Researcher: The target is a DUF4376 domain-containing protein from Betaproteobacteria: MTDTSFPSSDSATDLHDREIPETLHEDGLWRDSGWTARVIKNEDDDGWAVEMIRDGEPEPALVGPWTMGRNKKDPKPLDASAFNTLVKTASEVLRRHEQQLRAQLHKSLTVAAATGDGELKITLDIVPDEDEPYALLTALDAFGEQLAQVQVAVNFKLSKASAASWVENEFRRPS

The starting nanobody, numbered sequentially along its chain, is: EVQLVESGGGVVQPGGSLRLSCVASRIPLSLVTIAWYRQTPGNQRDWLATITKKGYKIYADSVKGRFTVSRDNAKNTVYLQMNSLRPEDTALYYCRDIMFGYWGQGTLVTVSS

In silico complex, binder last:
Amino acid sequence: MTDTSFPSSDSATDLHDREIPETLHEDGLWRDSGWTARVIKNEDDDGWAVEMIRDGEPEPALVGPWTMGRNKKDPKPLDASAFNTLVKTASEVLRRHEQQLRAQLHKSLTVAAATGDGELKITLDIVPDEDEPYALLTALDAFGEQLAQVQVAVNFKLSKASAASWVENEFRRPS
Amino acid sequence: EVQLVESGGGVVQPGGSLRLSCVASRIPLSLVTIAWYRQTPGNQRDWLATITKKGYKIYADSVKGRFTVSRDNAKNTVYLQMNSLRPEDTALYYCRDIMFGYWGQGTLVTVSS
């Protein structure tokens, strides 16, 4: 039978430097459908791991445990079934991380405006900065037009109570 | 029906000043919160400043220190004083009442040498 391909750990950073075909089906390196699975040896023990790398990305989306093959010397060979499962898992991990990041960087809620004025939408947006990150607290009226914005600390907690207080205080910057 | 009418736009050189007026009919401006906006062709409207019912003033960072909003209740008028004008301040300027959401036709400010 053909070559068993189990990349060594010294090639971990050069996946995009190798001219890997868009489709490749080897025991230790499987590329298909915009994903690459690579079986590698763990640095901390004698076990095996699998990296899932989305094409064009420098870092793995997922690194998970991998098992020994039948000969107890080599890792279990990749196959189509394992690869498809790994792709599904890695895709889910990426989706969840993106959702968590968006939820951390943008929050919104609705509070009552002054009597008879309907509802205001209050948003908090975290603006990343290497030296001094900050957040923006914004008020939108019932028609979606902005009527106030102030800078707040990145640890500001947006809640029904804090938003209502901000509106009641005439949109003054919270202390 | 509440009506707000903007005026005071014109052509000014960079570094110059203009004062925009927003005159209200049918309601005292002491009862409403008023905001100023501007828009350039093909872009979304930008919020600039708000003066609340109680007279507190809030500014967008892009205009803070250059623009000042104020209210004269006797004339039922809100002003936007614009100083140190730059070419990028060229836009159509609007005032708006948050209670009724009315937009006027705006007043044009052109900053050009």

Modeller: All structures and binding outcomes here are computed, and none has been measured.

Researcher: The binder's Lys53, in CDR2, only grazes the target's Asp117 and Glu170. Does K53T make a better or a worse binder?

Modeller: A far worse one, by prediction. The mutant has no reliable docking position. Threonine may lack the reach and charge that suit those acidic neighbours.

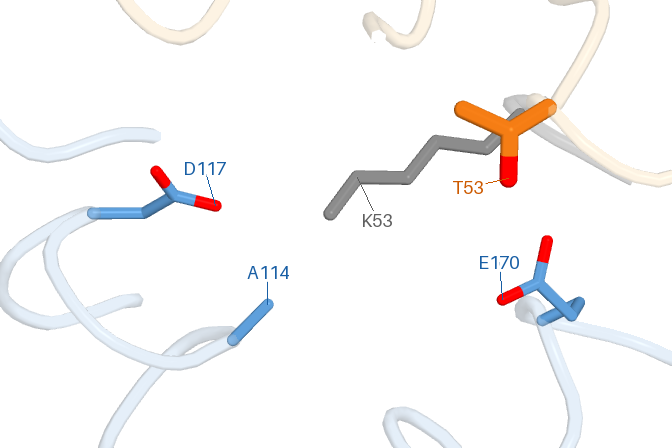
K53T laid onto the earlier pose, with the old side chain gray, the new one orange, and target Asp117 and Glu170 blue. Each close-up shows one of several predicted models, with close polar atoms joined by dashes; the description keeps to bonds found in a majority of the models.

Researcher: Next door, the binder's Thr52 hydrogen-bonds to target Glu170 and rests against it. How does T52S compare with the best design so far?

Modeller: It is predicted to underperform badly, with no dependable binding arrangement. Serine keeps the hydroxyl, but threonine's methyl may help hold that group in a workable orientation.

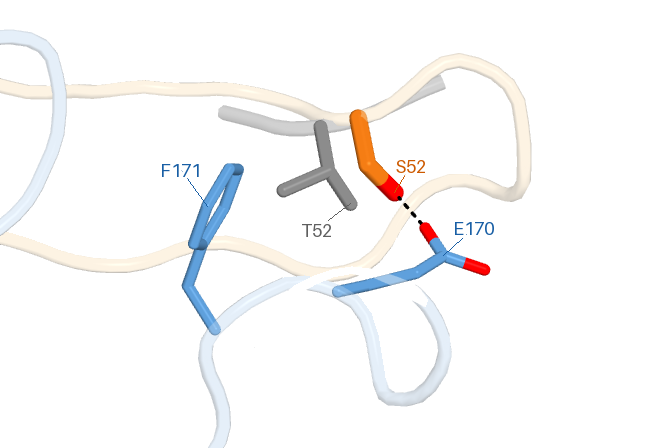
T52S beside target Glu170 and Phe171.

Researcher: Ile58 in CDR2 leans on target Phe171. Is I58N expected to increase affinity?

Modeller: No real change is expected, so isoleucine stays. Asparagine contacts target Ala148 and hydrogen-bonds to the Gln149 backbone, while binder Tyr37 gains contact with target Glu145. These may offset the lost hydrophobic packing.

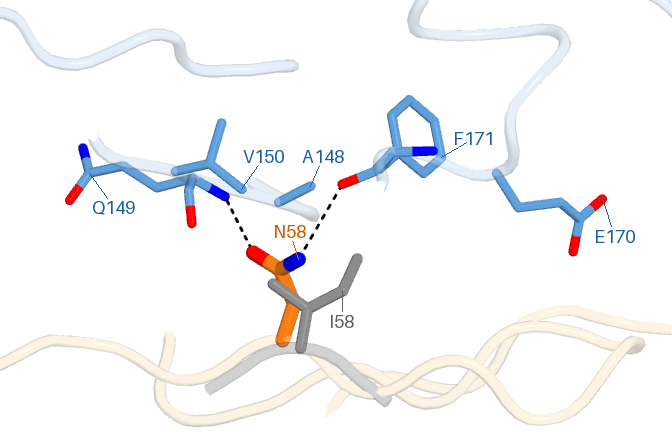
I58N with target Ala148, Gln149 and Phe171.

Researcher: Arg96 in CDR3 forms a salt bridge with target Asp141 and lies against Glu145. Is binding worse or better with R96A?

Modeller: Much worse, in the prediction, and the mutant cannot be placed with confidence. Alanine cannot make that salt bridge, which probably anchors the binder at this acidic patch.

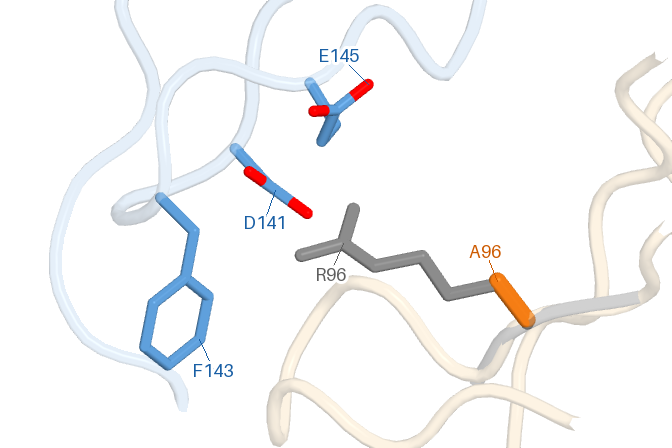
R96A laid onto the earlier pose, near target Asp141, Phe143 and Glu145.

Researcher: Back to the binder's Lys53, at the fringe of target Asp117 and Glu170. How does K53Y alter recognition?

Modeller: Predicted recognition worsens, and no clear pose emerges. Tyrosine is large but uncharged, so this and the threonine mutant may both suffer from losing the positive charge.

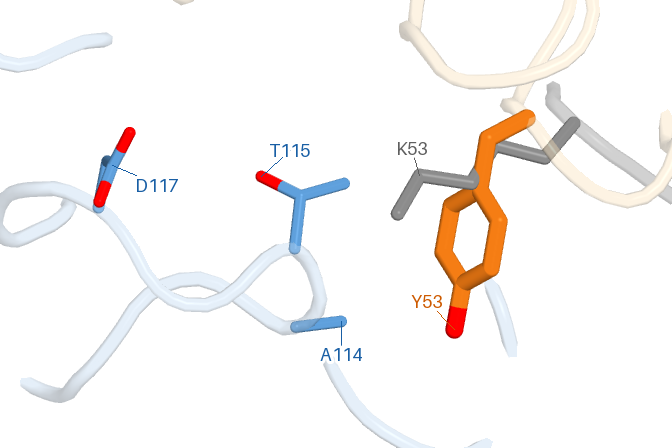
K53Y near target Ala114, Thr115 and Asp117.

Researcher: T52G removes the binder side chain that hydrogen-bonds to target Glu170. Would you keep this mutant or drop it?

Modeller: Keep it; predicted binding improves, making it the best design so far. Gly52 hardly meets Glu170, but the backbones of binder Lys53 and Gly55 now hydrogen-bond to it, and binder Lys54 bonds to the backbone of target Glu168. Removing the side chain entirely may let the loop settle around the glutamate in a way serine cannot.

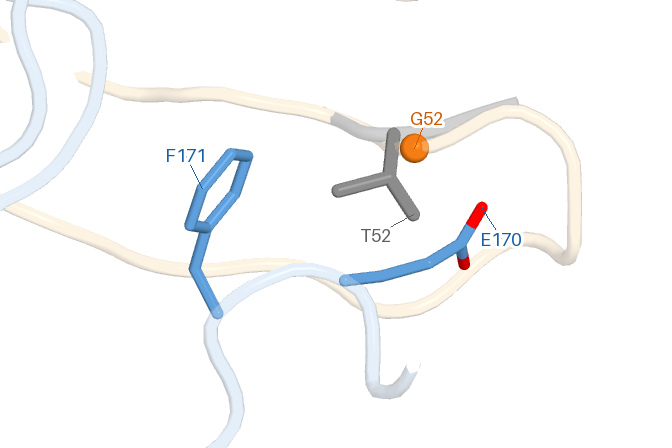
T52G beside target Glu170 and Phe171.

Researcher: With T52G carried forward, Thr33 in CDR1 has no lasting target contact. Does T33I give a better or a worse binder?

Modeller: A much worse one is predicted, with no trustworthy placement on the target. The contacts don't explain why.

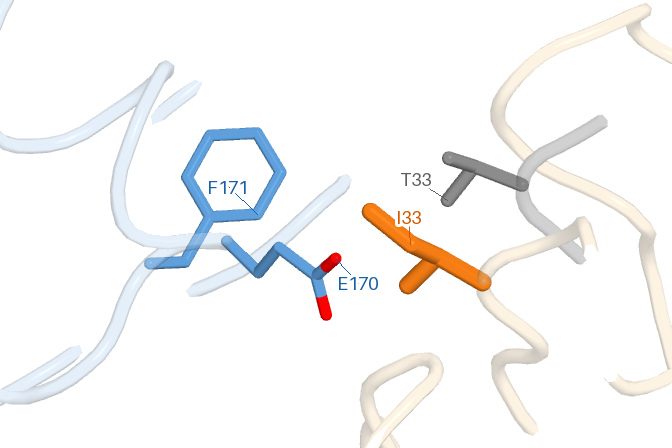
T33I with target Glu170 and Phe171.

Researcher: Phe100 in CDR3 brushes target Asp117 and Phe143. How does F100K compare with the best design so far?

Modeller: It is expected to underperform. Lys100 finds no stable partner. Binder Lys53 and Ile98 gain packing against target Glu170 and Phe171 respectively, but binder Lys54 loses its contacts with target Glu168 and Glu170, and binder Gly55 loses its bond to Glu170. The mutation seems to unsettle CDR2 indirectly.

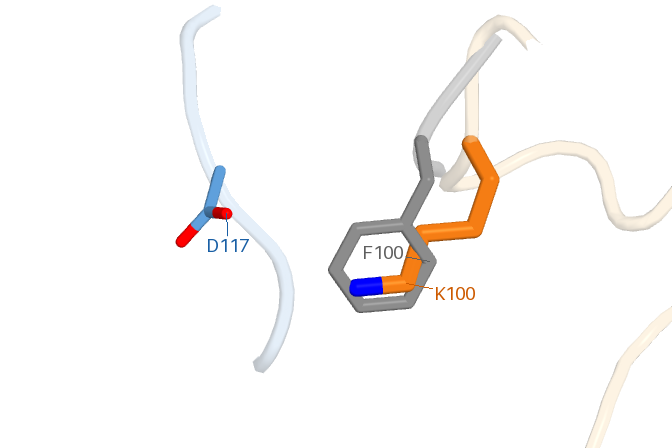
F100K near target Asp117.

Researcher: The binder's Ile58 now sits against target Val150 and Phe171. Is I58N expected to raise affinity in this background?

Modeller: No, it should stay about the same, and isoleucine remains. Asparagine touches target Ala148 and hydrogen-bonds to the Phe171 backbone, apparently another even trade of nonpolar contact for a polar bond.

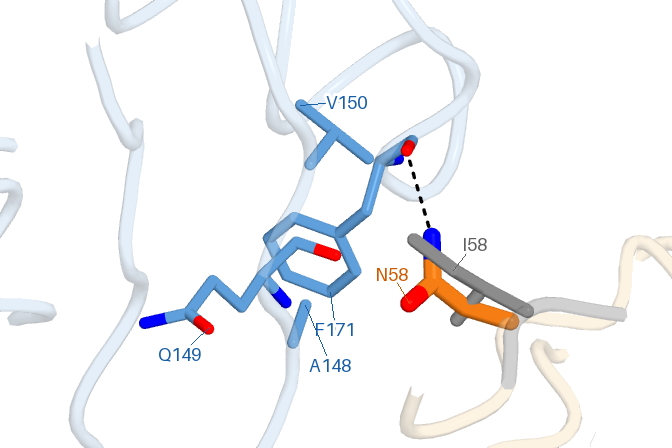
I58N among target Ala148, Val150 and Phe171.

Researcher: The binder's Lys53 now bonds to target Glu170 through its backbone. Is binding worse or better with K53T here?

Modeller: Far worse, as computed, with no convincing complex. Threonine could offer the same backbone bond, so lysine's charge or its influence on loop shape probably matters.

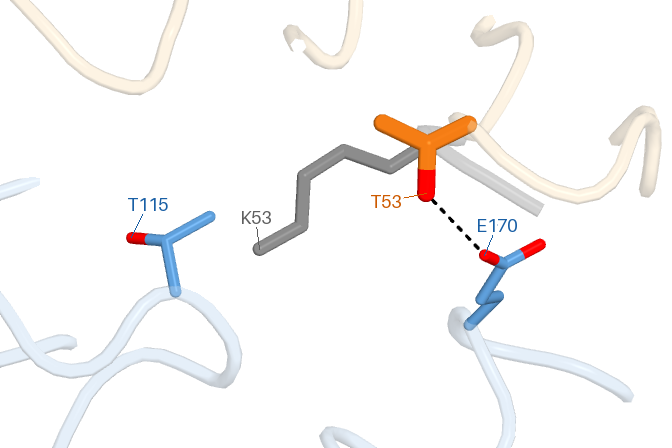
K53T near target Thr115 and Glu170.

Researcher: Thr50 in CDR2 hydrogen-bonds to the backbone of target Leu147. How does T50Y alter recognition?

Modeller: Modelled recognition worsens sharply, leaving the pose uncertain. Tyrosine is probably too bulky this close to the target's strand, and its hydroxyl would lie too far out to replace threonine's.

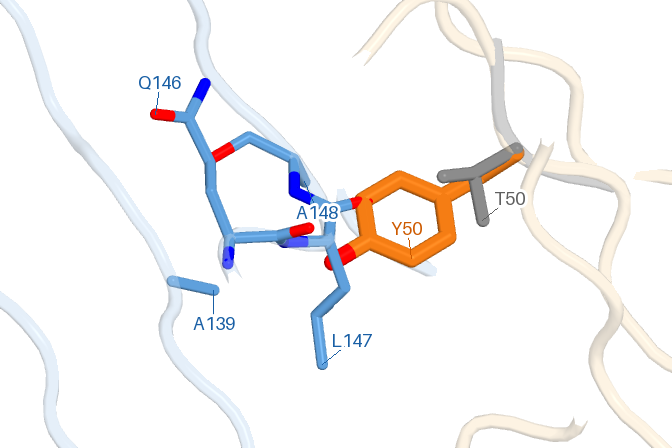
T50Y laid onto the earlier pose, by target Gln146, Leu147 and Ala148.

Researcher: Leu31 in CDR1 makes no persistent contact with the target. Would you keep L31S or drop it?

Modeller: Keep it; computed binding improves, so L31S/T52G becomes the best design so far. Serine makes no persistent contact either, so the interface contacts leave this gain unexplained.

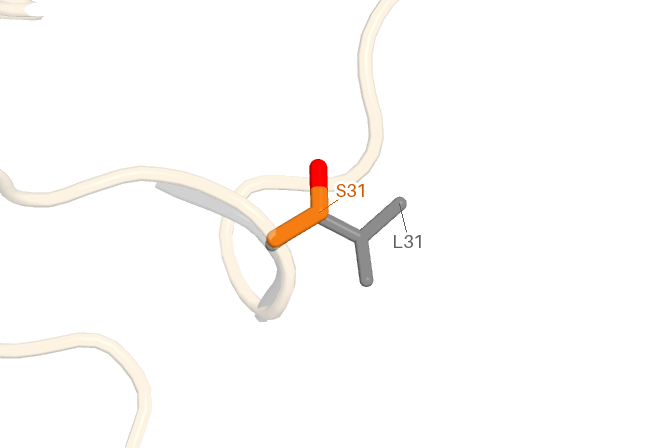
L31S, with no target residue close enough to be drawn.

Researcher: In that design, binder Gly52 just skims target Glu170. Does G52S make a better or a worse binder?

Modeller: A far worse one is predicted. Serine hydrogen-bonds to Glu170 and presses against it, but binder Lys53 and Gly55 lose their backbone bonds to that residue, and binder Ile58 loses contact with target Val150. A side-chain bond here seems to displace a better backbone arrangement.

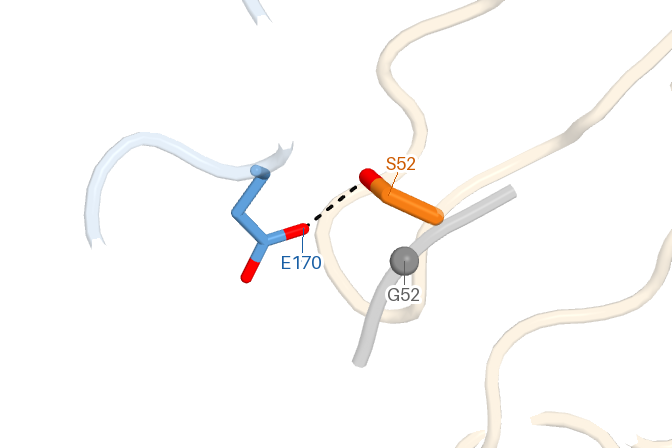
G52S beside target Glu170.

Researcher: The binder's Ile58 nestles against target Val150 and Phe171. How does I58K compare with the best design so far?

Modeller: It is predicted to fall far short, with no reliable pose. This largely hydrophobic patch tolerates neutral asparagine, but burying a long, charged side chain is probably costly.

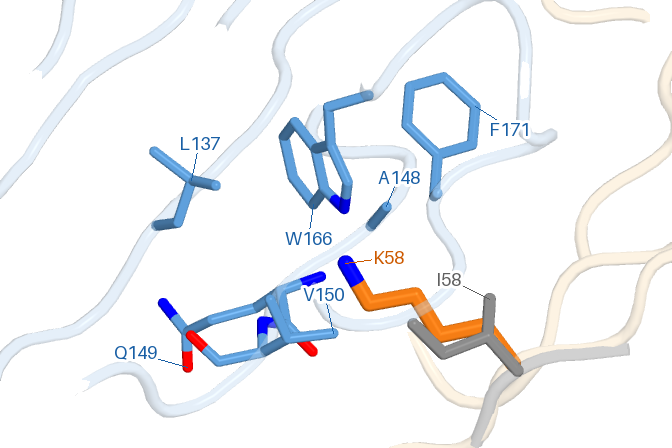
I58K laid onto the earlier pose, among target Ala148, Val150, Trp166 and Phe171.

Researcher: The binder's Phe100 has only a glancing contact with target Phe143. Is F100L expected to increase affinity?

Modeller: Yes, an increase is expected, and the mutation is kept. Leucine's contact with Phe143 is also faint, but binder Met99 now rests on target Asp117. A smaller residue that stays nonpolar, unlike lysine, may help CDR3 seat itself.

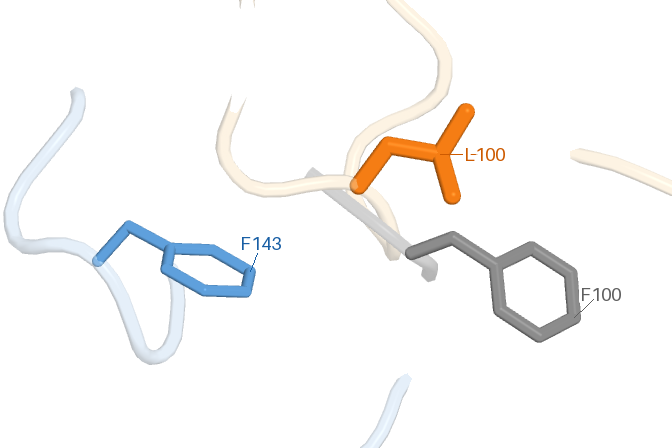
F100L near target Phe143.

Researcher: Which design is best overall?

Modeller: L31S/T52G/F100L, which is predicted to bind far better than the start and has a confidently modelled interface: EVQLVESGGGVVQPGGSLRLSCVASRIPLSSVTIAWYRQTPGNQRDWLATIGKKGYKIYADSVKGRFTVSRDNAKNTVYLQMNSLRPEDTALYYCRDIMLGYWGQGTLVTVSS

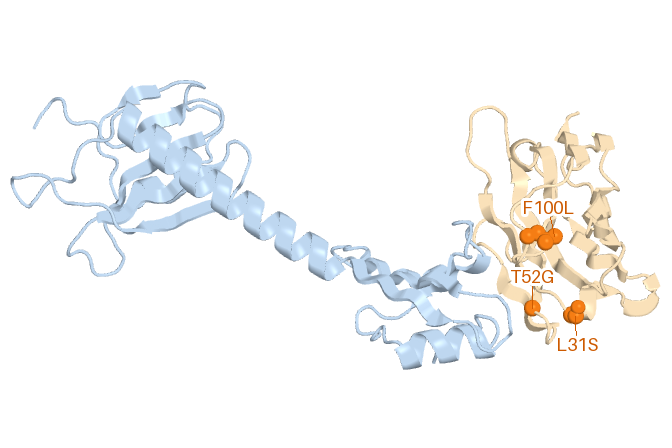
The final complex, with the target pale blue, the binder pale orange, and the L31S/T52G/F100L changes as orange spheres.

Researcher: What does this target want from a binder?

Modeller: The predictions favor a CDR2 whose backbone, from residue 53 to 56, hydrogen-bonds to target Glu170, with glycine at 52 apparently making room. They also favor well-placed positive charges: in the final model, binder Lys53 pairs with target Asp117, and binder Arg96 with target Asp141. Binder Thr33 also hydrogen-bonds to Asp117 there, which may explain the preference for a polar side chain.

Along the target's Gln146 to Gln149 stretch, the binder's small Thr50 and framework aromatics Tyr37 and Trp47 bond to the backbone, though the aromatics are untested by mutation. Binder position 58 suits an uncharged residue, isoleucine or asparagine, near target Phe171. Leucine is favored at binder position 100, and serine at 31.

In the binder, the predictions argue against serine at 52, bulk at 50, isoleucine at 33, lysine at 58 or 100, and removing the charge at 53 or 96.